Client: My nanobody covers a surface of helices and loops on bacterial azurin, a hydrophobic patch with charged residues around it.

The target sequence is: MFLAITKSASAQGSIQKVIIKSNDGMRFDLDEIKVQSGATIELTLVHTGKRTKEEMGHNFVLLQKEVEVRSFAMSVLDEKENGYIPESKEEIISFTKVIAGGESTTITFEAPPKGIYNFLCSVPGHFGLMKGKFIVE

The starting nanobody is: QVQLQESGGGLVQAGGSLRLSCAASGSIIGKNLVGWYRQAPGKQREFVAISDGDLSNSAGSVKGRFTISRDNAKNTVYLQMNSLEPEDTAVYYCNVIAGRTQYWGQGTQVTVSA

What holds them together?

Consultant: Every structure here is modeled, and every verdict on binding is computed from that model rather than measured. Numbering is sequential along each chain, with no antibody scheme.

The binder's F47, I50 and L55 lie across the target's M74, L77 and P124. Its L33 meets F127, and I97 meets G128 and L129. Binder residues D52 and D54 form salt bridges with the target's R70, as K63 does with D78, while Q44 hydrogen-bonds to E55.

Client: What does R100→G do in CDR3?

Consultant: Predicted affinity falls. The arginine makes a backbone hydrogen bond to the target's R27, though it also brings like charges close. Glycine removes that repulsion, yet the variant has no reliable pose. It may leave the loop too flexible.

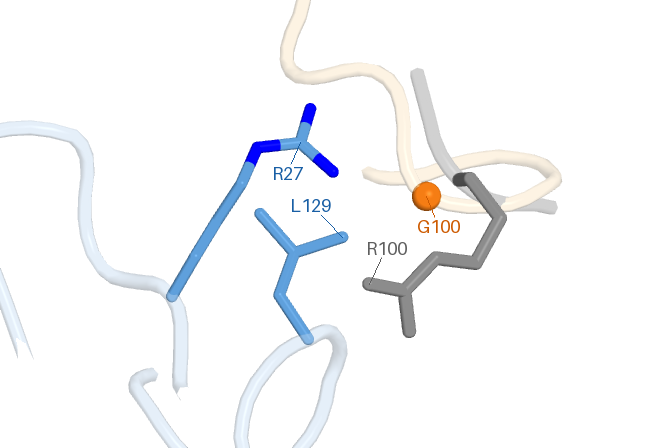
R100→G overlaid on the earlier pose near R27 and L129, with the old side chain gray, the new residue orange and the target's residues blue. Dashes in these pictures mark polar contacts in a single prediction; some don't hold up in repeat predictions, and the text doesn't count them.

Client: And I97→Y, in the same loop?

Consultant: Predicted binding is much weaker. Isoleucine rests against the target's G128 and L129, and with tyrosine the model cannot place the binder convincingly. A large ring probably does not fit so close to that helix.

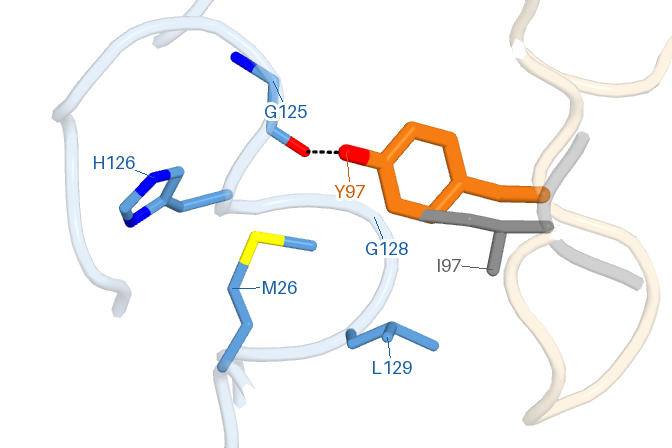
I97→Y beside target residues M26, G125, H126, G128 and L129.

Client: What about N57→G in CDR2?

Consultant: Predicted affinity increases greatly, and this becomes the reference. Asparagine hydrogen-bonds to the backbone of the target's M74 and leans on L77, whereas glycine only grazes L77. The binder's G60 also loses its backbone hydrogen bond to D78. These losses do not explain the gain. Perhaps glycine relieves crowding or permits a more favorable backbone shape.

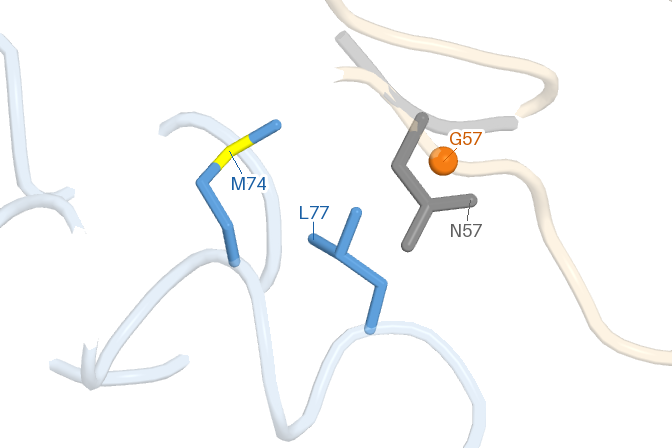
N57→G with the target's M74 and L77.

Client: With G57 in place, how does L55→Y fare?

Consultant: It is predicted to be deleterious. Leucine in this CDR2 position touches the target's M74, and tyrosine reaches R70 as well. Elsewhere, however, the binder's Q44 stops packing against E55. The larger ring may shift the whole binder, so an added local contact need not improve the interface.

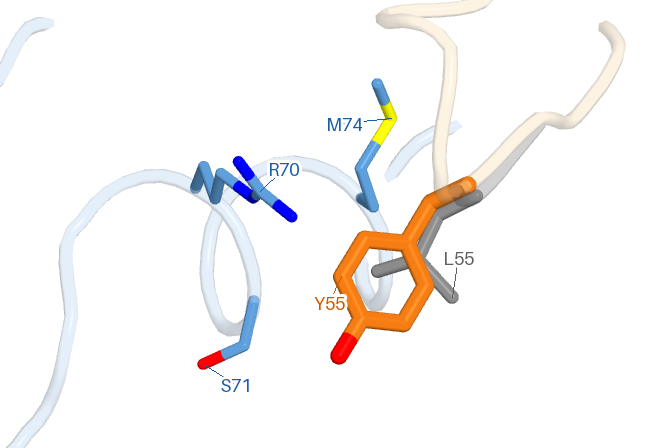
L55→Y next to target residues R70, S71 and M74.

Client: And its neighbor, S56→A?

Consultant: Predicted affinity is essentially unchanged. Neither serine nor alanine makes a lasting contact with the target, so the hydroxyl seems dispensable. The reference keeps S56.

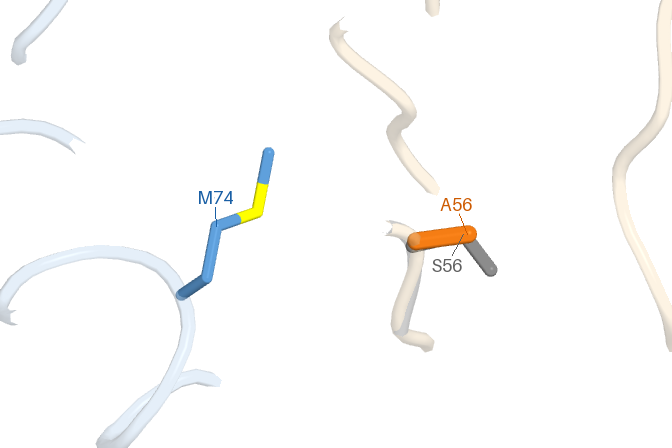
S56→A near the target's M74.

Client: What happens with I97→L?

Consultant: Predicted affinity rises, and the reference now carries L97 along with G57. Leucine covers the same G128 and L129 as isoleucine. In addition, the binder's R100 now packs against L129 and its K63 against D78. Moving the branch away from the backbone plausibly lets CDR3 sit more snugly while keeping its hydrophobic character.

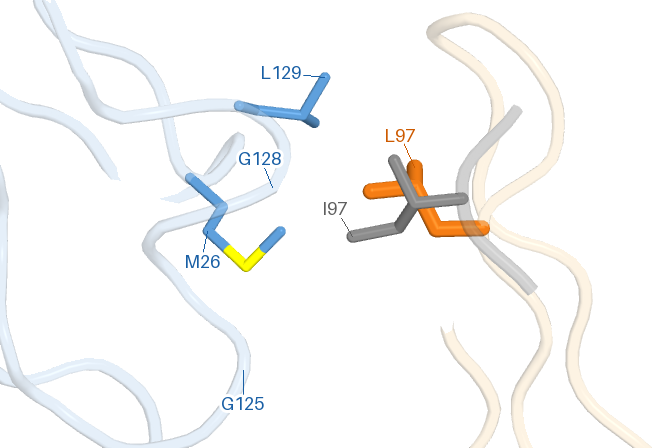
I97→L among target residues M26, G125, G128 and L129.

Client: What does L97→E do there?

Consultant: The variant is less likely to bind, by the model. Glutamate still reaches G128 and L129, but the binder's R100 loses its contact with L129. A carboxylate on this nonpolar surface probably gives up water without finding a compensating partner.

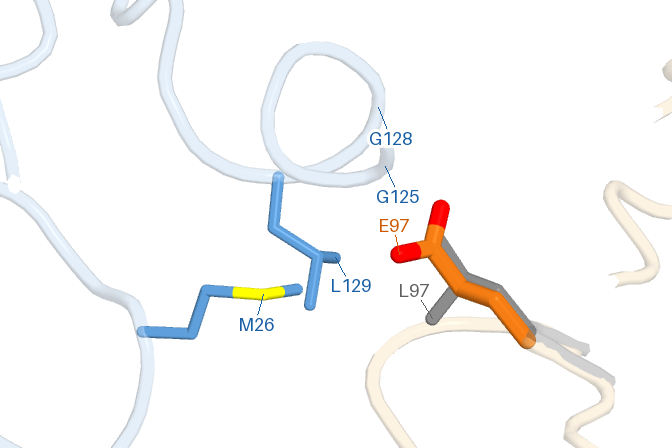
L97→E facing the target's M26, G125, G128 and L129.

Client: How does a round of D54→W/G57→I/L97→Y/R100→Y turn out?

Consultant: Predicted affinity decreases sharply, and no dependable pose emerges. Tryptophan cannot keep D54's salt bridge to the target's R70, isoleucine adds bulk beside L77, and tyrosines replace both CDR3 residues touching L129. Tyrosine at 97 is already unfavorable alone in an earlier design, making it a suspect, but this round cannot apportion the blame.

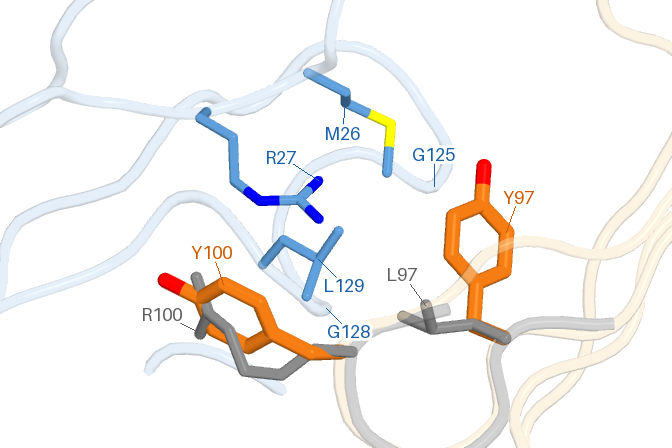
L97→Y and R100→Y superimposed on the earlier pose, with target residues M26, R27, G125, G128 and L129.

Client: And R100→K by itself?

Consultant: It is predicted to be neutral, so the reference keeps arginine. Lysine preserves the backbone hydrogen bond to the target's R27 and the packing on L129. The close approach of like charges disappears, with no evident benefit. Set beside the glycine result, this suggests that a long side chain is useful here, but that it need not be arginine.

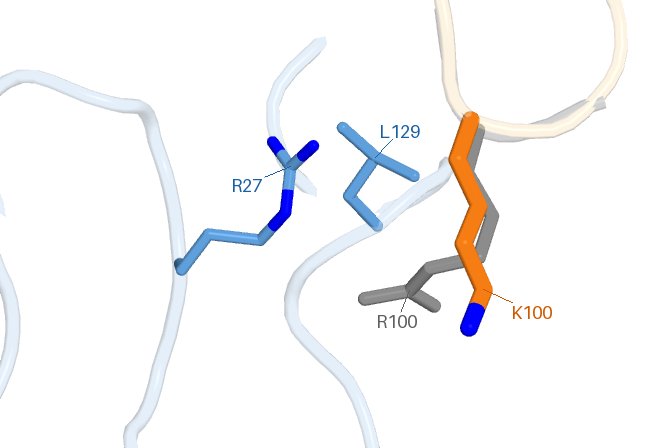
R100→K alongside the target's R27 and L129.

Client: What about D52→N/D54→G/S58→Q/R100→T?

Consultant: This is far less likely to bind, by the model, which finds no trustworthy arrangement. Both CDR2 aspartates that pair with the target's R70 lose their charge. Glutamine enlarges a residue that only skims L77 and D78, and threonine shortens the side chain lying on L129. Losing the salt bridges is a plausible cause, though no round tests that alone.

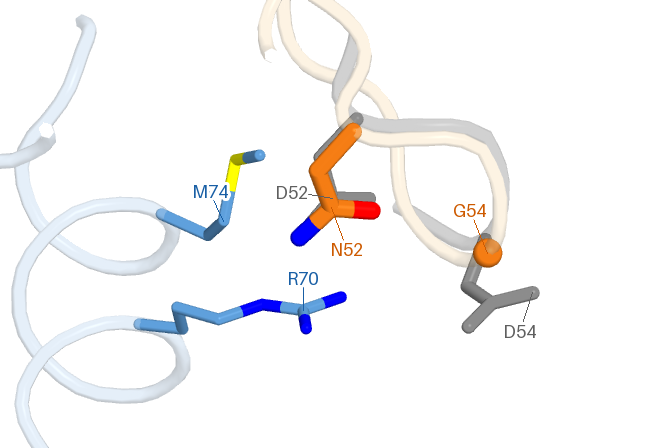
D52→N and D54→G with target residues R70 and M74.

Client: And L33→I/S51→E/G57→K/L97→I?

Consultant: Predicted affinity falls steeply, and the pose is uncertain. In the reference, L33 in CDR1 touches the target's G125 and F127, while S51 and G57 just brush M74 and L77, respectively. Long, charged side chains may suit those hydrophobic neighbors poorly. Returning to I97 also undoes a favorable replacement, so several causes are possible.

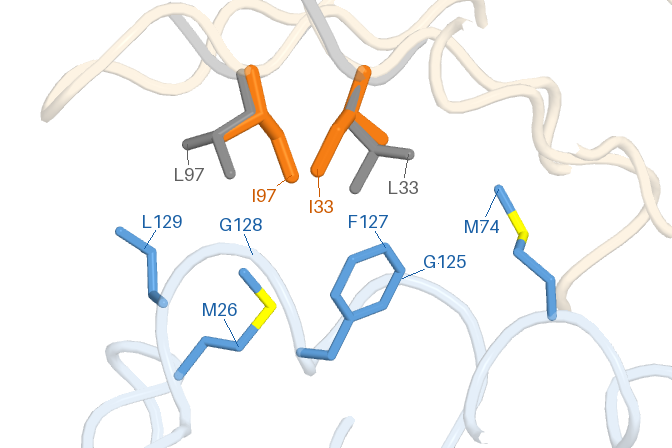
L33→I and L97→I laid over the earlier pose, with the target's M26, M74, G125, F127, G128 and L129.

Client: How about L33→I/A98→Y/G99→E/R100→K?

Consultant: Predicted binding is stronger, and all four replacements enter the reference. I33 keeps the target's F127 but lets go of G125. Y98, like the alanine before it, has no persistent target contact, and E99 gives up glycine's faint touch on L129. K100 retains the contacts with R27 and L129.

The new contacts appear elsewhere. The binder's D52 gains a backbone hydrogen bond to R70 and packs on F127, and L97 reaches M26. The loops may be settling differently, but no single replacement can take the credit, and K100 alone is neutral.

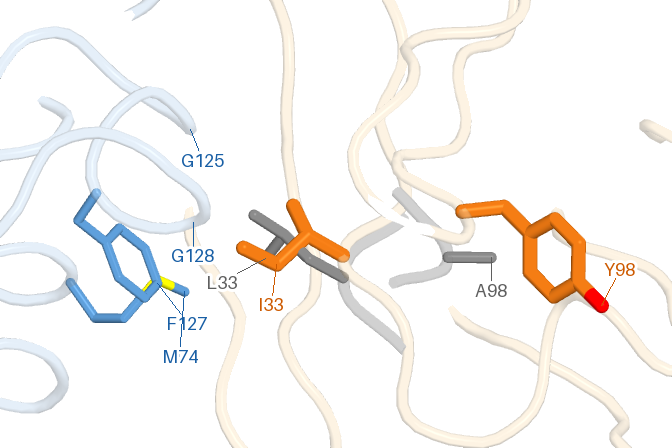
L33→I and A98→Y near target residues M74, G125, F127 and G128.

Client: On that reference, what does G57→F do?

Consultant: It is predicted to be strongly deleterious. Glycine sits lightly against the target's M74 and L77, and with phenylalanine there is no convincing complex. A ring might seem a natural match for such hydrophobic neighbors, but there is probably no room for it.

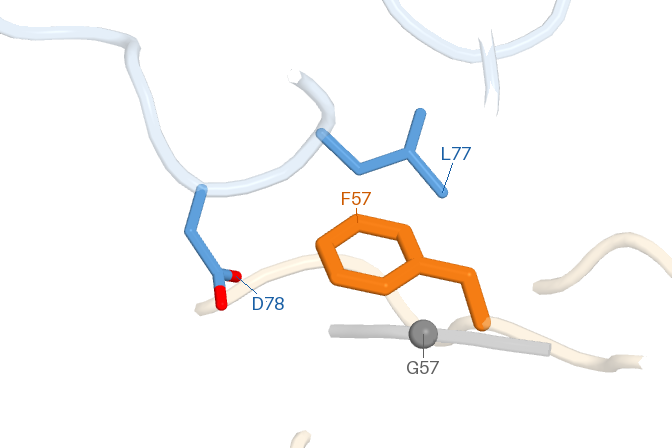
G57→F beside the target's L77 and D78.

Client: And G57→P?

Consultant: Again predicted affinity decreases greatly, with no reliable pose to show what replaces glycine's light contacts. Proline is compact, but it restricts the backbone and removes its amide hydrogen. Position 57 may therefore need conformational freedom as well as small size.

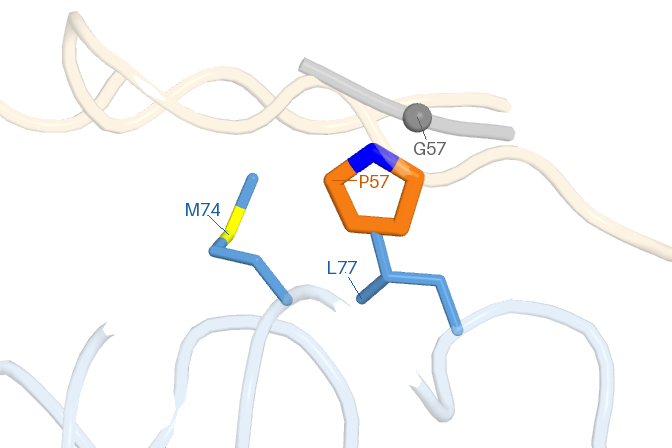
G57→P overlaid on the earlier pose by target residues M74 and L77.

Client: What comes of D52→Y/G57→Y/S58→W/L97→G?

Consultant: Predicted binding is far weaker, and the model settles on no credible pose. Tyrosine removes the charge of D52, which pairs with the target's R70 and packs against M74 and F127. Rings at 57 and 58 may crowd L77, while glycine strips away the side chain covering M26, G128 and L129. Their separate effects cannot be untangled.

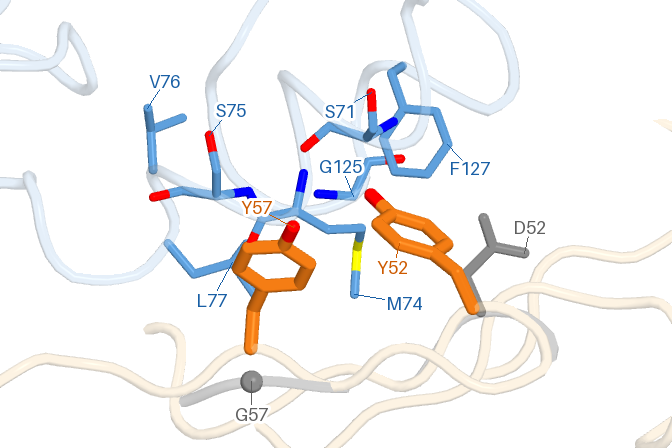
D52→Y and G57→Y superimposed on the earlier pose, with the target's S71, M74, S75, V76, L77, G125 and F127.

Client: Which design comes out best overall?

Consultant: The one carrying L33→I/N57→G/I97→L/A98→Y/G99→E/R100→K. Its predicted binding is much stronger than the start's, and its interface is modeled with confidence.

Its sequence is: QVQLQESGGGLVQAGGSLRLSCAASGSIIGKNIVGWYRQAPGKQREFVAISDGDLSGSAGSVKGRFTISRDNAKNTVYLQMNSLEPEDTAVYYCNVLYEKTQYWGQGTQVTVSA

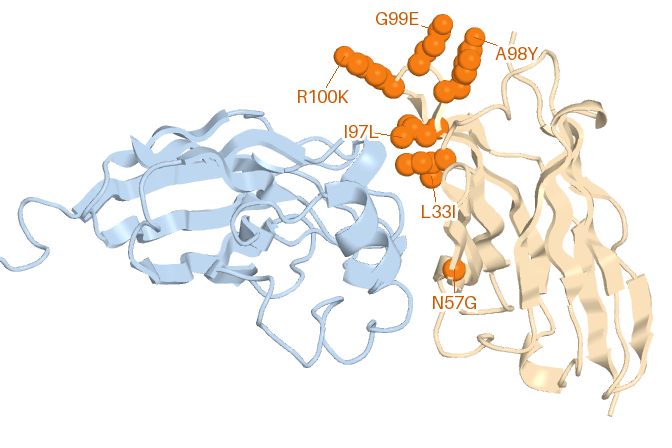
The whole final complex, with the target pale blue, the binder pale orange and the side chains that differ from the start as orange spheres.

Client: So what does this target want from a binder?

Consultant: The predictions favor a close-fitting hydrophobic center with complementary charges around it. The binder's F47, I50 and L55 cover the target's M74, L77 and P124, and I33 meets F127. Aspartates at 52 and 54 pair with R70. From the framework, K63 pairs with D78, E46 with K80, and Q44 hydrogen-bonds to T52. Most of these roles rest on modeled contacts rather than isolated replacements.

The clearest preferences are glycine at binder position 57 and leucine at 97, against the target's M26, G128 and L129. Position 100 accepts arginine or lysine, lying on L129 with a backbone hydrogen bond to R27. The predictions argue against bulk or proline at 57, tyrosine at 55 or 97, glutamate at 97 and glycine at 100, and, more tentatively, against removing the acids that face R70.